Mutations in a minibinder against the bacterial peroxide operon regulator

The starting design is a 78-residue minibinder directed at the peroxide operon regulator. All structures and effects described here are computed, not measured.

Target sequence: MAISKYSRQRELIYKTVIENKVHPTAEFVYNYLKKDNPQLSLGTVYRNLQQLSDNGEINRLSIPNQPDRFDGVIEEHYHAVCEKCVTIYDIHINEMFDIDSLVAEKTGLDITGHEIIFKTICPMCKN

Starting binder sequence: GPEVAEDPDETYYVFIRRDGKYFLYANDKKEDEALSEEEITLKEAKSIALMLLKRGFEVYMSENLQRELGIDVSKYQQ

The binder lays its strands across a target helix. Binder Tyr12, Val14, Ile16, Tyr25 and Tyr60 together cover target Leu42, Gly43, Tyr46, Arg47 and Gln50, while binder Asp32 and Glu58 form salt bridges with target Arg47. To one side, binder Glu63 and Asn64, in the second helix, meet the target strand and loop running from Arg60 to Gln66.

Design 1. In this model, serine 62 to glutamate with glutamate 63 to leucine appears to leave the binder far better at binding. Binder Ser62, in a loop, made a backbone hydrogen bond to target Tyr46. Glu62 rests against target Tyr46, Pro67 and Asp68 and bonds to the Asp68 backbone, despite their like charges. Leu63 gives up a salt bridge to target Arg60 but packs against target Arg60, Ser62 and Asp68. Broader coverage may explain the gain, though neither mutation is isolated. Both carry forward into the current lead.

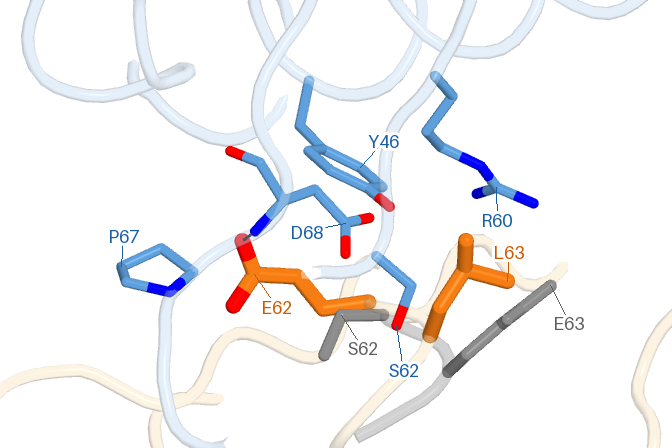
Serine 62 to glutamate and glutamate 63 to leucine beside target Tyr46, Arg60, Ser62, Pro67 and Asp68, with old side chains gray, new ones orange and target residues blue. Only one of the repeated predictions is pictured each time, with dashes for its possible hydrogen bonds; the text follows the consensus of the predictions, so the two can differ.

Design 2. For valine 14 to isoleucine, the predicted verdict is detrimental. Either residue, on the first strand, touches target Gly43 and Tyr46, but binder Tyr25 now loses its hold on target Leu42 and Gly43. The extra methyl group may crowd this particular pose. The current lead stands.

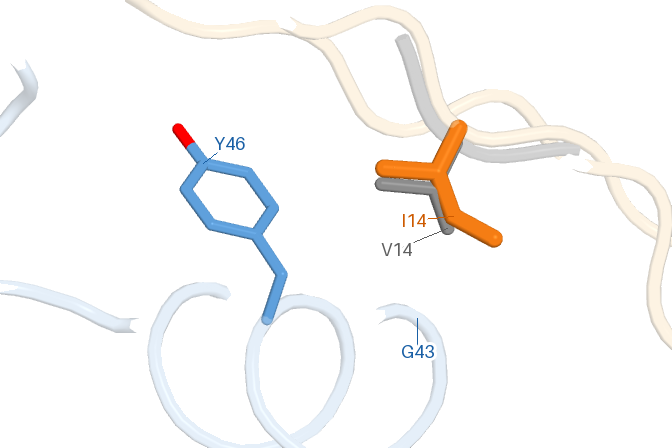
Valine 14 to isoleucine, with target Gly43 and Tyr46.

Design 3. With valine 14 to isoleucine and glutamate 58 to tryptophan, binding drops sharply, per the model. Ile14 keeps the valine's contacts. Loop residue 58 loses its salt bridge to target Arg47, and the tryptophan finds no stable partner. The fall exceeds that for Ile14 alone, suggesting an added cost from Trp58 in this setting. Neither is kept.

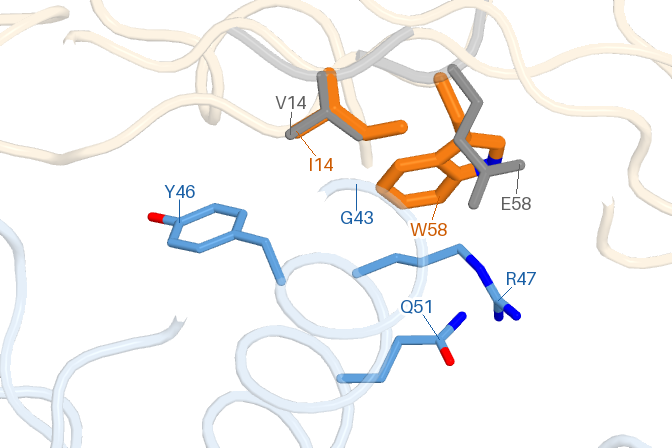
Valine 14 to isoleucine and glutamate 58 to tryptophan, with target Gly43, Tyr46, Arg47 and Gln51.

Design 4. Valine 14 to isoleucine with arginine 17 to lysine appears to compromise predicted binding. Neither arginine nor lysine at this first-strand position engages the target steadily, and binder Tyr25 again comes off target Gly43. The result resembles Ile14 alone, and the current lead is unchanged.

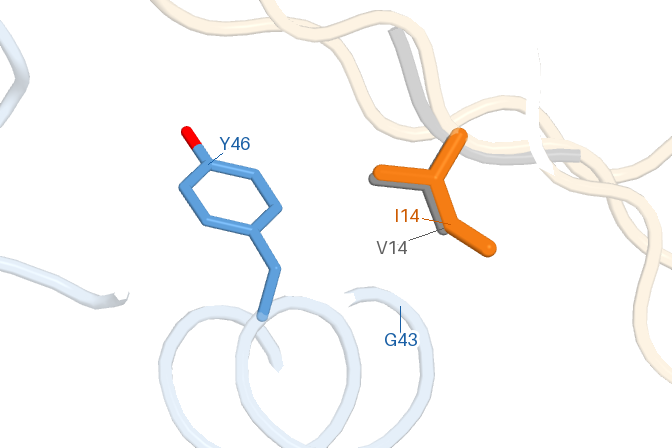
Valine 14 to isoleucine, with target Gly43 and Tyr46.

Design 5. In this model, tyrosine 25 to glutamine leaves the binder worse at binding. The second-strand ring lay on target Leu42 and Gly43, whereas glutamine offers a hydrogen bond to the Gly43 backbone. Binder Tyr60 also slips off target Tyr46. A flexible amide seems a poor substitute for a flat ring on this nonpolar patch, and Tyr25 stays.

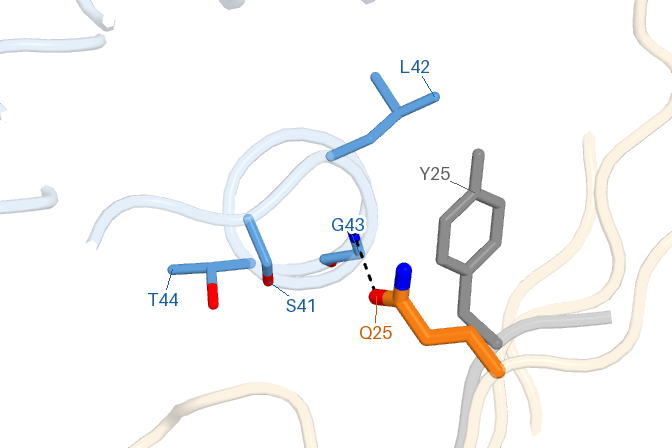
Tyrosine 25 to glutamine, with target Ser41, Leu42, Gly43 and Thr44.

Design 6. For aspartate 32 to histidine with glutamate 62 to alanine, the computed verdict is strongly detrimental. Asp32, on the third strand, bonded to target Thr44 and paired with Arg47, while Glu62 covered target Tyr46, Pro67 and Asp68. The model cannot place this variant reliably, so either loss could be responsible. Both mutations are dropped.

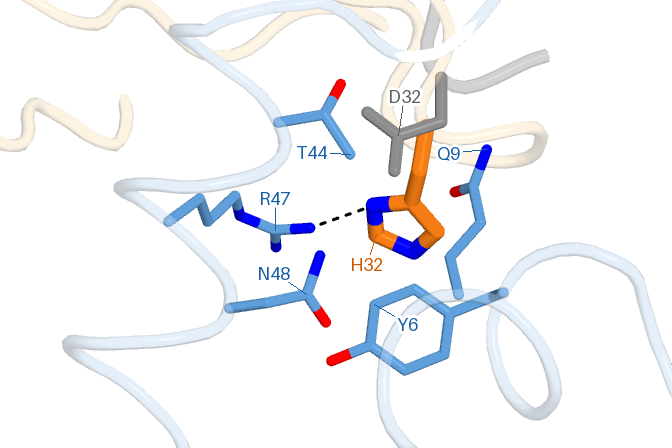
Aspartate 32 to histidine, with target Tyr6, Gln9, Thr44, Arg47 and Asn48.

Design 7. With asparagine 27 to arginine and tyrosine 60 to leucine, modelled binding falls steeply. Asn27, on the second strand, bonded to target Ser41 and Thr44. Tyr60, on the fourth, lay against target Tyr46, Arg47 and Gln50 and bonded to Arg47 and Gln51. No dependable pose emerges. Leucine lacks the ring and hydroxyl, and arginine may bring positive charge near target Arg47, but these effects cannot be separated. The current lead holds.

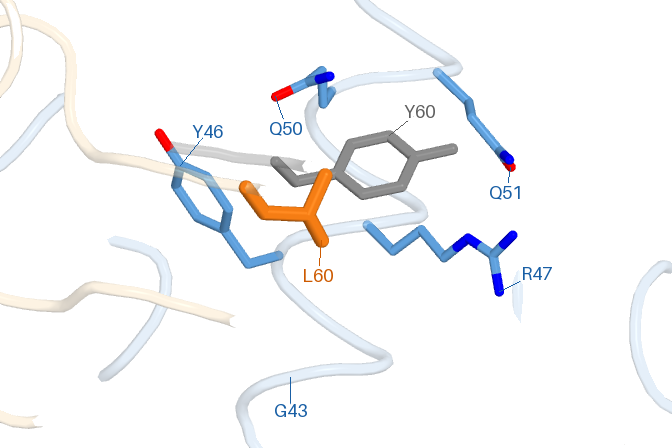
Tyrosine 60 to leucine, with target Gly43, Tyr46, Arg47, Gln50 and Gln51.

Design 8. Aspartate 32 to proline appears to weaken predicted binding. Proline makes a backbone hydrogen bond to target Thr44 but cannot form the salt bridge with Arg47, and it generally fits poorly within a strand. Either could account for the decline, and Asp32 is retained.

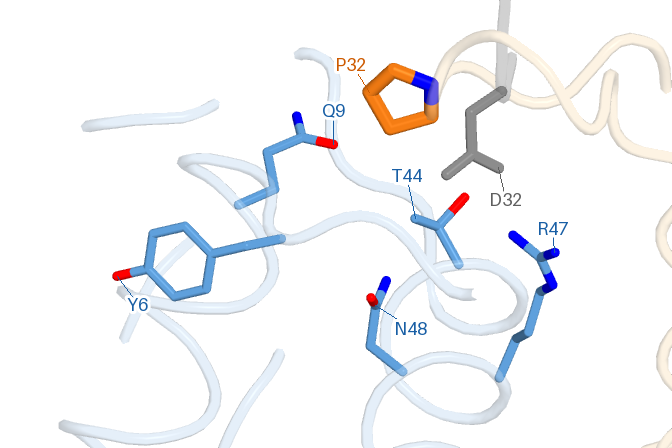
Aspartate 32 to proline, with target Tyr6, Gln9, Thr44, Arg47 and Asn48.

Design 9. In this model, alanine 34 to tyrosine appears to make the binder bind less well. The third-strand alanine only grazed target Ser41, and the tyrosine settles against it. No lost contact explains the decline, and the mutation is set aside.

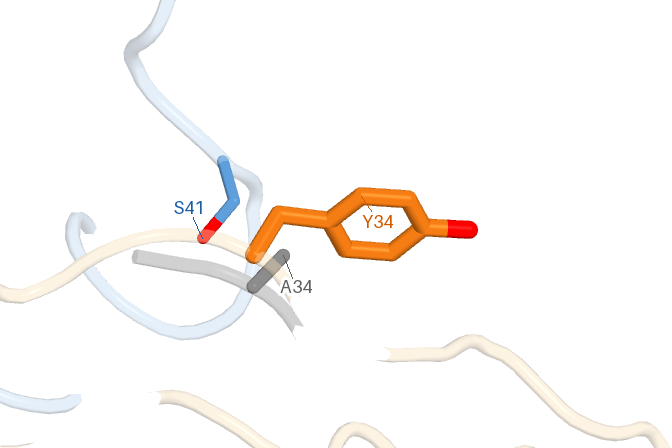
Alanine 34 to tyrosine, with target Ser41.

Design 10. For tyrosine 60 to glutamate with leucine 63 to lysine, the predicted verdict is severely detrimental. The binding arrangement becomes uncertain. Charged side chains replace both the ring over target Tyr46, Arg47 and Gln50 and the leucine beside target Arg60, where lysine could be repelled. Lost packing is a plausible cause, though the share of each mutation is unknown. Neither carries forward.

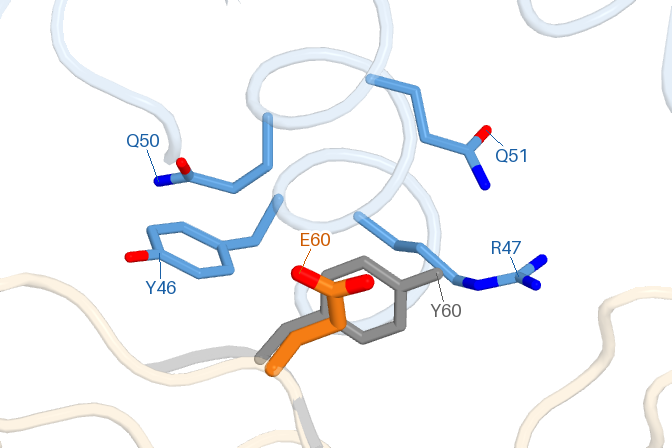
Tyrosine 60 to glutamate, with target Tyr46, Arg47, Gln50 and Gln51.

Design 11. With isoleucine 16 to leucine and glutamate 62 to leucine, binding drops heavily, per the model. First-strand residue 16 still touches target Leu42 and Tyr46. Leu62 keeps Tyr46 but loses target Pro67 and Asp68, and binder Asn64 loses its bonds to target Ser62 and Ile63. This points toward a loosened grip on the target loop, although Leu16 may contribute. The current lead remains.

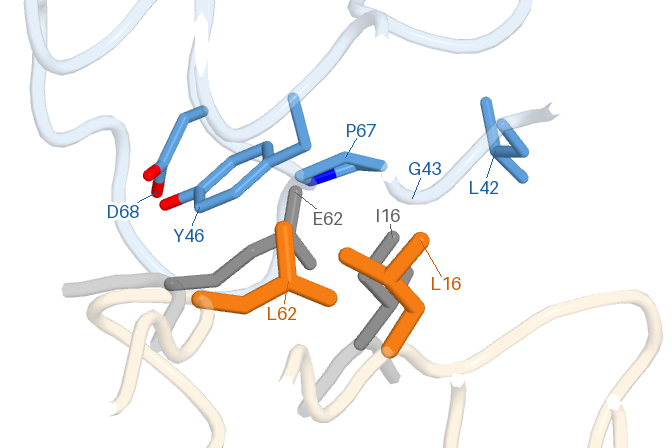
Isoleucine 16 to leucine and glutamate 62 to leucine, with target Leu42, Gly43, Tyr46, Pro67 and Asp68.

Design 12. Lysine 29 to arginine with glutamate 58 to threonine appears to reduce computed binding. Loop residue Lys29 had no lasting contact, whereas Arg29 puts positive charge near target Arg47. Thr58 forfeits the salt bridge to that arginine and gains nothing. Together they probably worsen the local charge balance, and both are discarded.

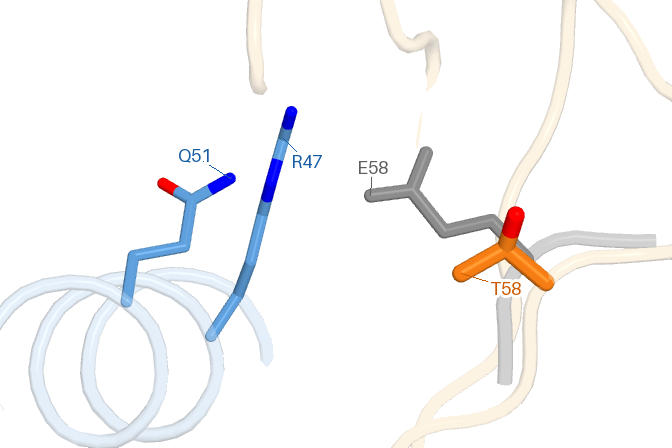
Glutamate 58 to threonine, with target Arg47 and Gln51.

Design 13. In this model, asparagine 27 to glycine leaves the binder no better or worse at binding. The hydrogen bonds to target Ser41 and Thr44 vanish, while binder Asp32 picks up bonds to target Gln9 and Asn48. The asparagine's bonds seem dispensable or readily compensated. The current lead stays.

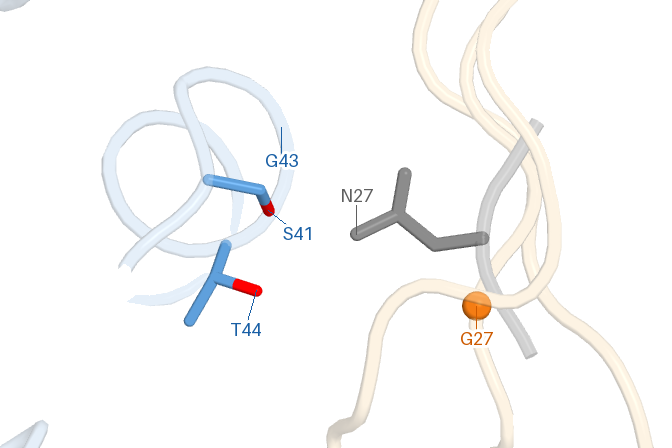
Asparagine 27 to glycine, with target Ser41, Gly43 and Thr44.

Design 14. For asparagine 27 to phenylalanine with glutamate 58 to tryptophan, the predicted verdict is beneficial. Phe27 trades hydrogen bonds for packing on target Leu42 and Gly43, and Trp58 trades its salt bridge for contact with target Arg47 and Gln50. The pose shifts: binder Ile16 and Tyr25 leave target Leu42, and binder Val14 leaves target Gly43, which binder Tyr12 now covers. Binder Tyr60 reaches target Arg60. Trp58 found no partner in design 3, so its fit probably depends on this shift. The pair enters the current lead.

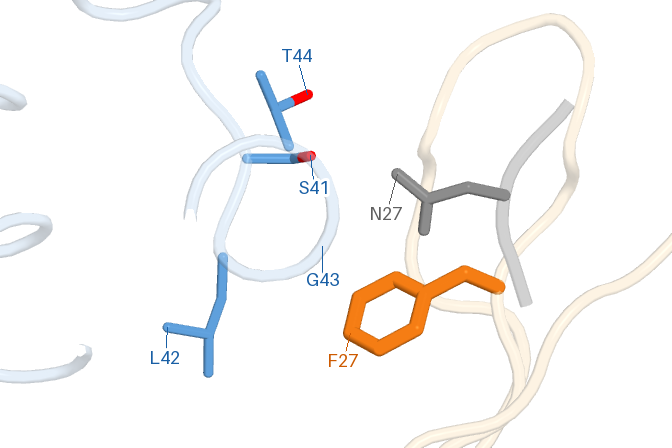
Asparagine 27 to phenylalanine, with target Ser41, Leu42, Gly43 and Thr44.

Design 15. With valine 14 to isoleucine, binding rises, per the model. Both side chains touch only target Tyr46, and binder Asp32 loses some packing on target Thr44, so the contacts do not explain the gain. The shifted pose may leave room for the methyl group that was unfavorable in design 2. Ile14 joins the current lead.

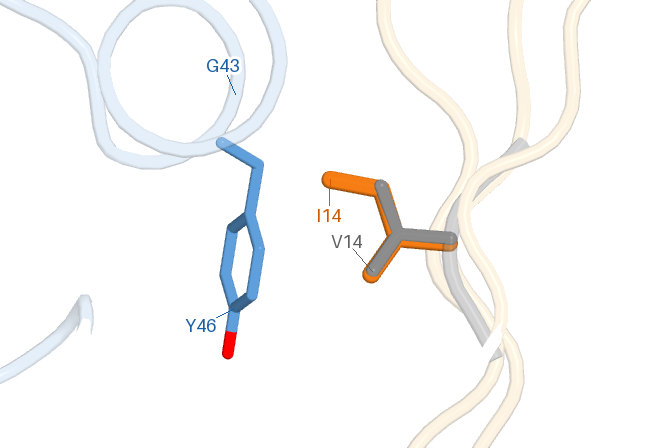
Valine 14 to isoleucine, with target Gly43 and Tyr46.

Design 16. Tyrosine 12 to glutamine appears to compromise predicted binding. This first-strand tyrosine spanned target Gly43 and Arg47 and bonded to Arg47 and the Thr44 backbone. Glutamine retains only the Arg47 contacts, suggesting that the ring's reach along the helix matters. Tyr12 is kept.

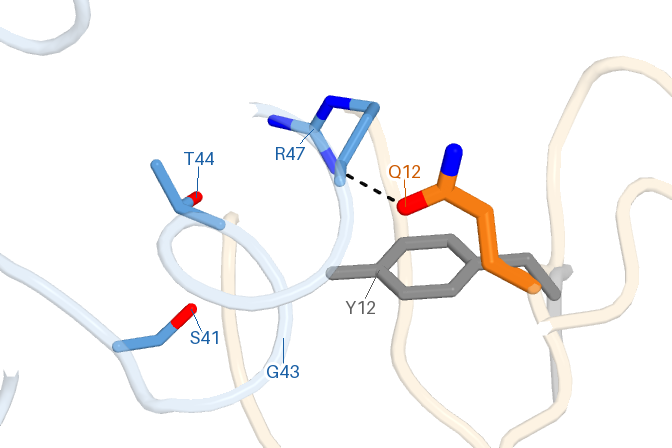
Tyrosine 12 to glutamine, with target Ser41, Gly43, Thr44 and Arg47.

Design 17. In this model, tyrosine 60 to aspartate with glutamate 62 to serine leaves the binder far worse at binding. Tyr60 covered target Tyr46, Gln50 and Arg60 and bonded to Arg60 and Asp68, while Glu62 lay on target Pro67 and Asp68. The shorter side chains probably cannot span this surface, and no trustworthy pose is found. The current lead is unchanged.

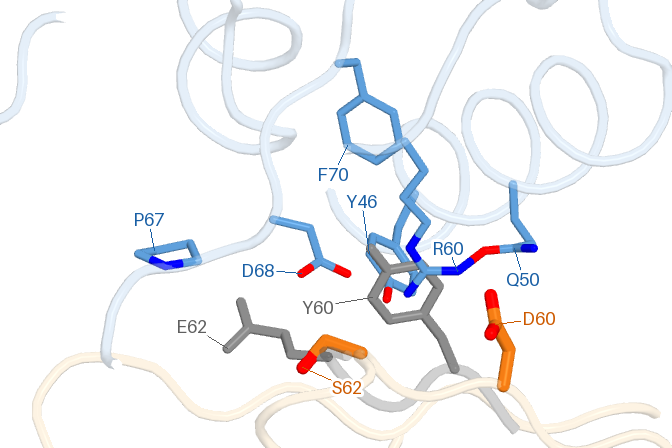
Tyrosine 60 to aspartate and glutamate 62 to serine, with target Tyr46, Gln50, Arg60, Pro67, Asp68 and Phe70.

Design 18. For tyrosine 12 to phenylalanine with glutamate 62 to serine, the computed verdict is strongly detrimental. Phenylalanine lacks the hydroxyl available for bonding to target Thr44 and Arg47, and serine has less reach toward target Pro67 and Asp68. The model again settles on no clear placement. Ser62 is shared with design 17, which makes it a suspect without isolating it. Neither mutation is kept.

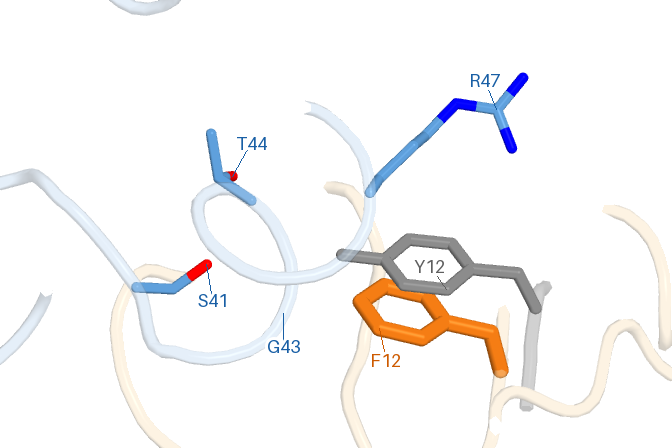
Tyrosine 12 to phenylalanine, with target Ser41, Gly43, Thr44 and Arg47.

The best overall is design 15, which carries Ile14, Phe27, Trp58, Glu62 and Leu63. It is predicted to bind far better than the starting design, with a confidently modelled interface.

Final binder sequence: GPEVAEDPDETYYIFIRRDGKYFLYAFDKKEDEALSEEEITLKEAKSIALMLLKRGFWVYMELNLQRELGIDVSKYQQ

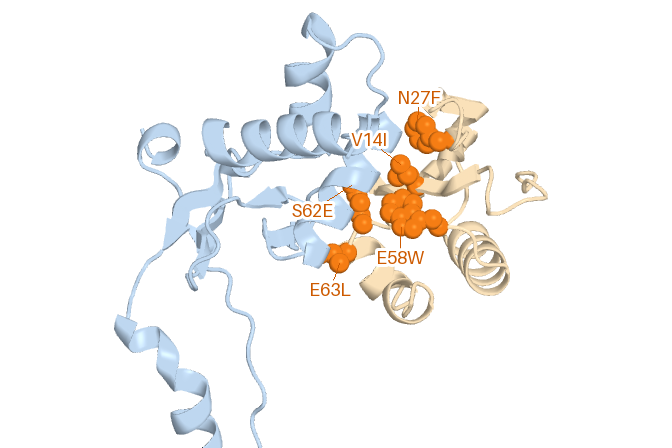
The final complex, with the target pale blue, the binder pale orange and side chains that differ from the start shown as orange spheres.

Along the target helix, the predictions favor aromatic and nonpolar cover: binder Phe27 on target Leu42 and Gly43, Tyr12 across Gly43 and Arg47, Trp58 on Arg47 and Gln50, and Ile14 and Tyr60 on Tyr46. Trp58 and Ile14 are favored only in the shifted pose that comes with Phe27 and Trp58 together. Aspartate suits binder position 32, bonding to target Ser41 and Thr44.

At the target strand and loop, the predictions favor a long, polar glutamate at binder position 62 against target Pro67 and Asp68, and leucine at 63 against target Arg60, Ser62 and Asp68, with binder Asn64 bonding alongside. Every replacement of binder Tyr60 or Glu62 fares far worse in the model, though always with a second mutation present.

The predictions argue against glutamine in place of the binder's rings at 12 or 25, proline at 32, tyrosine at 34 and, less certainly, added positive charge near target Arg47.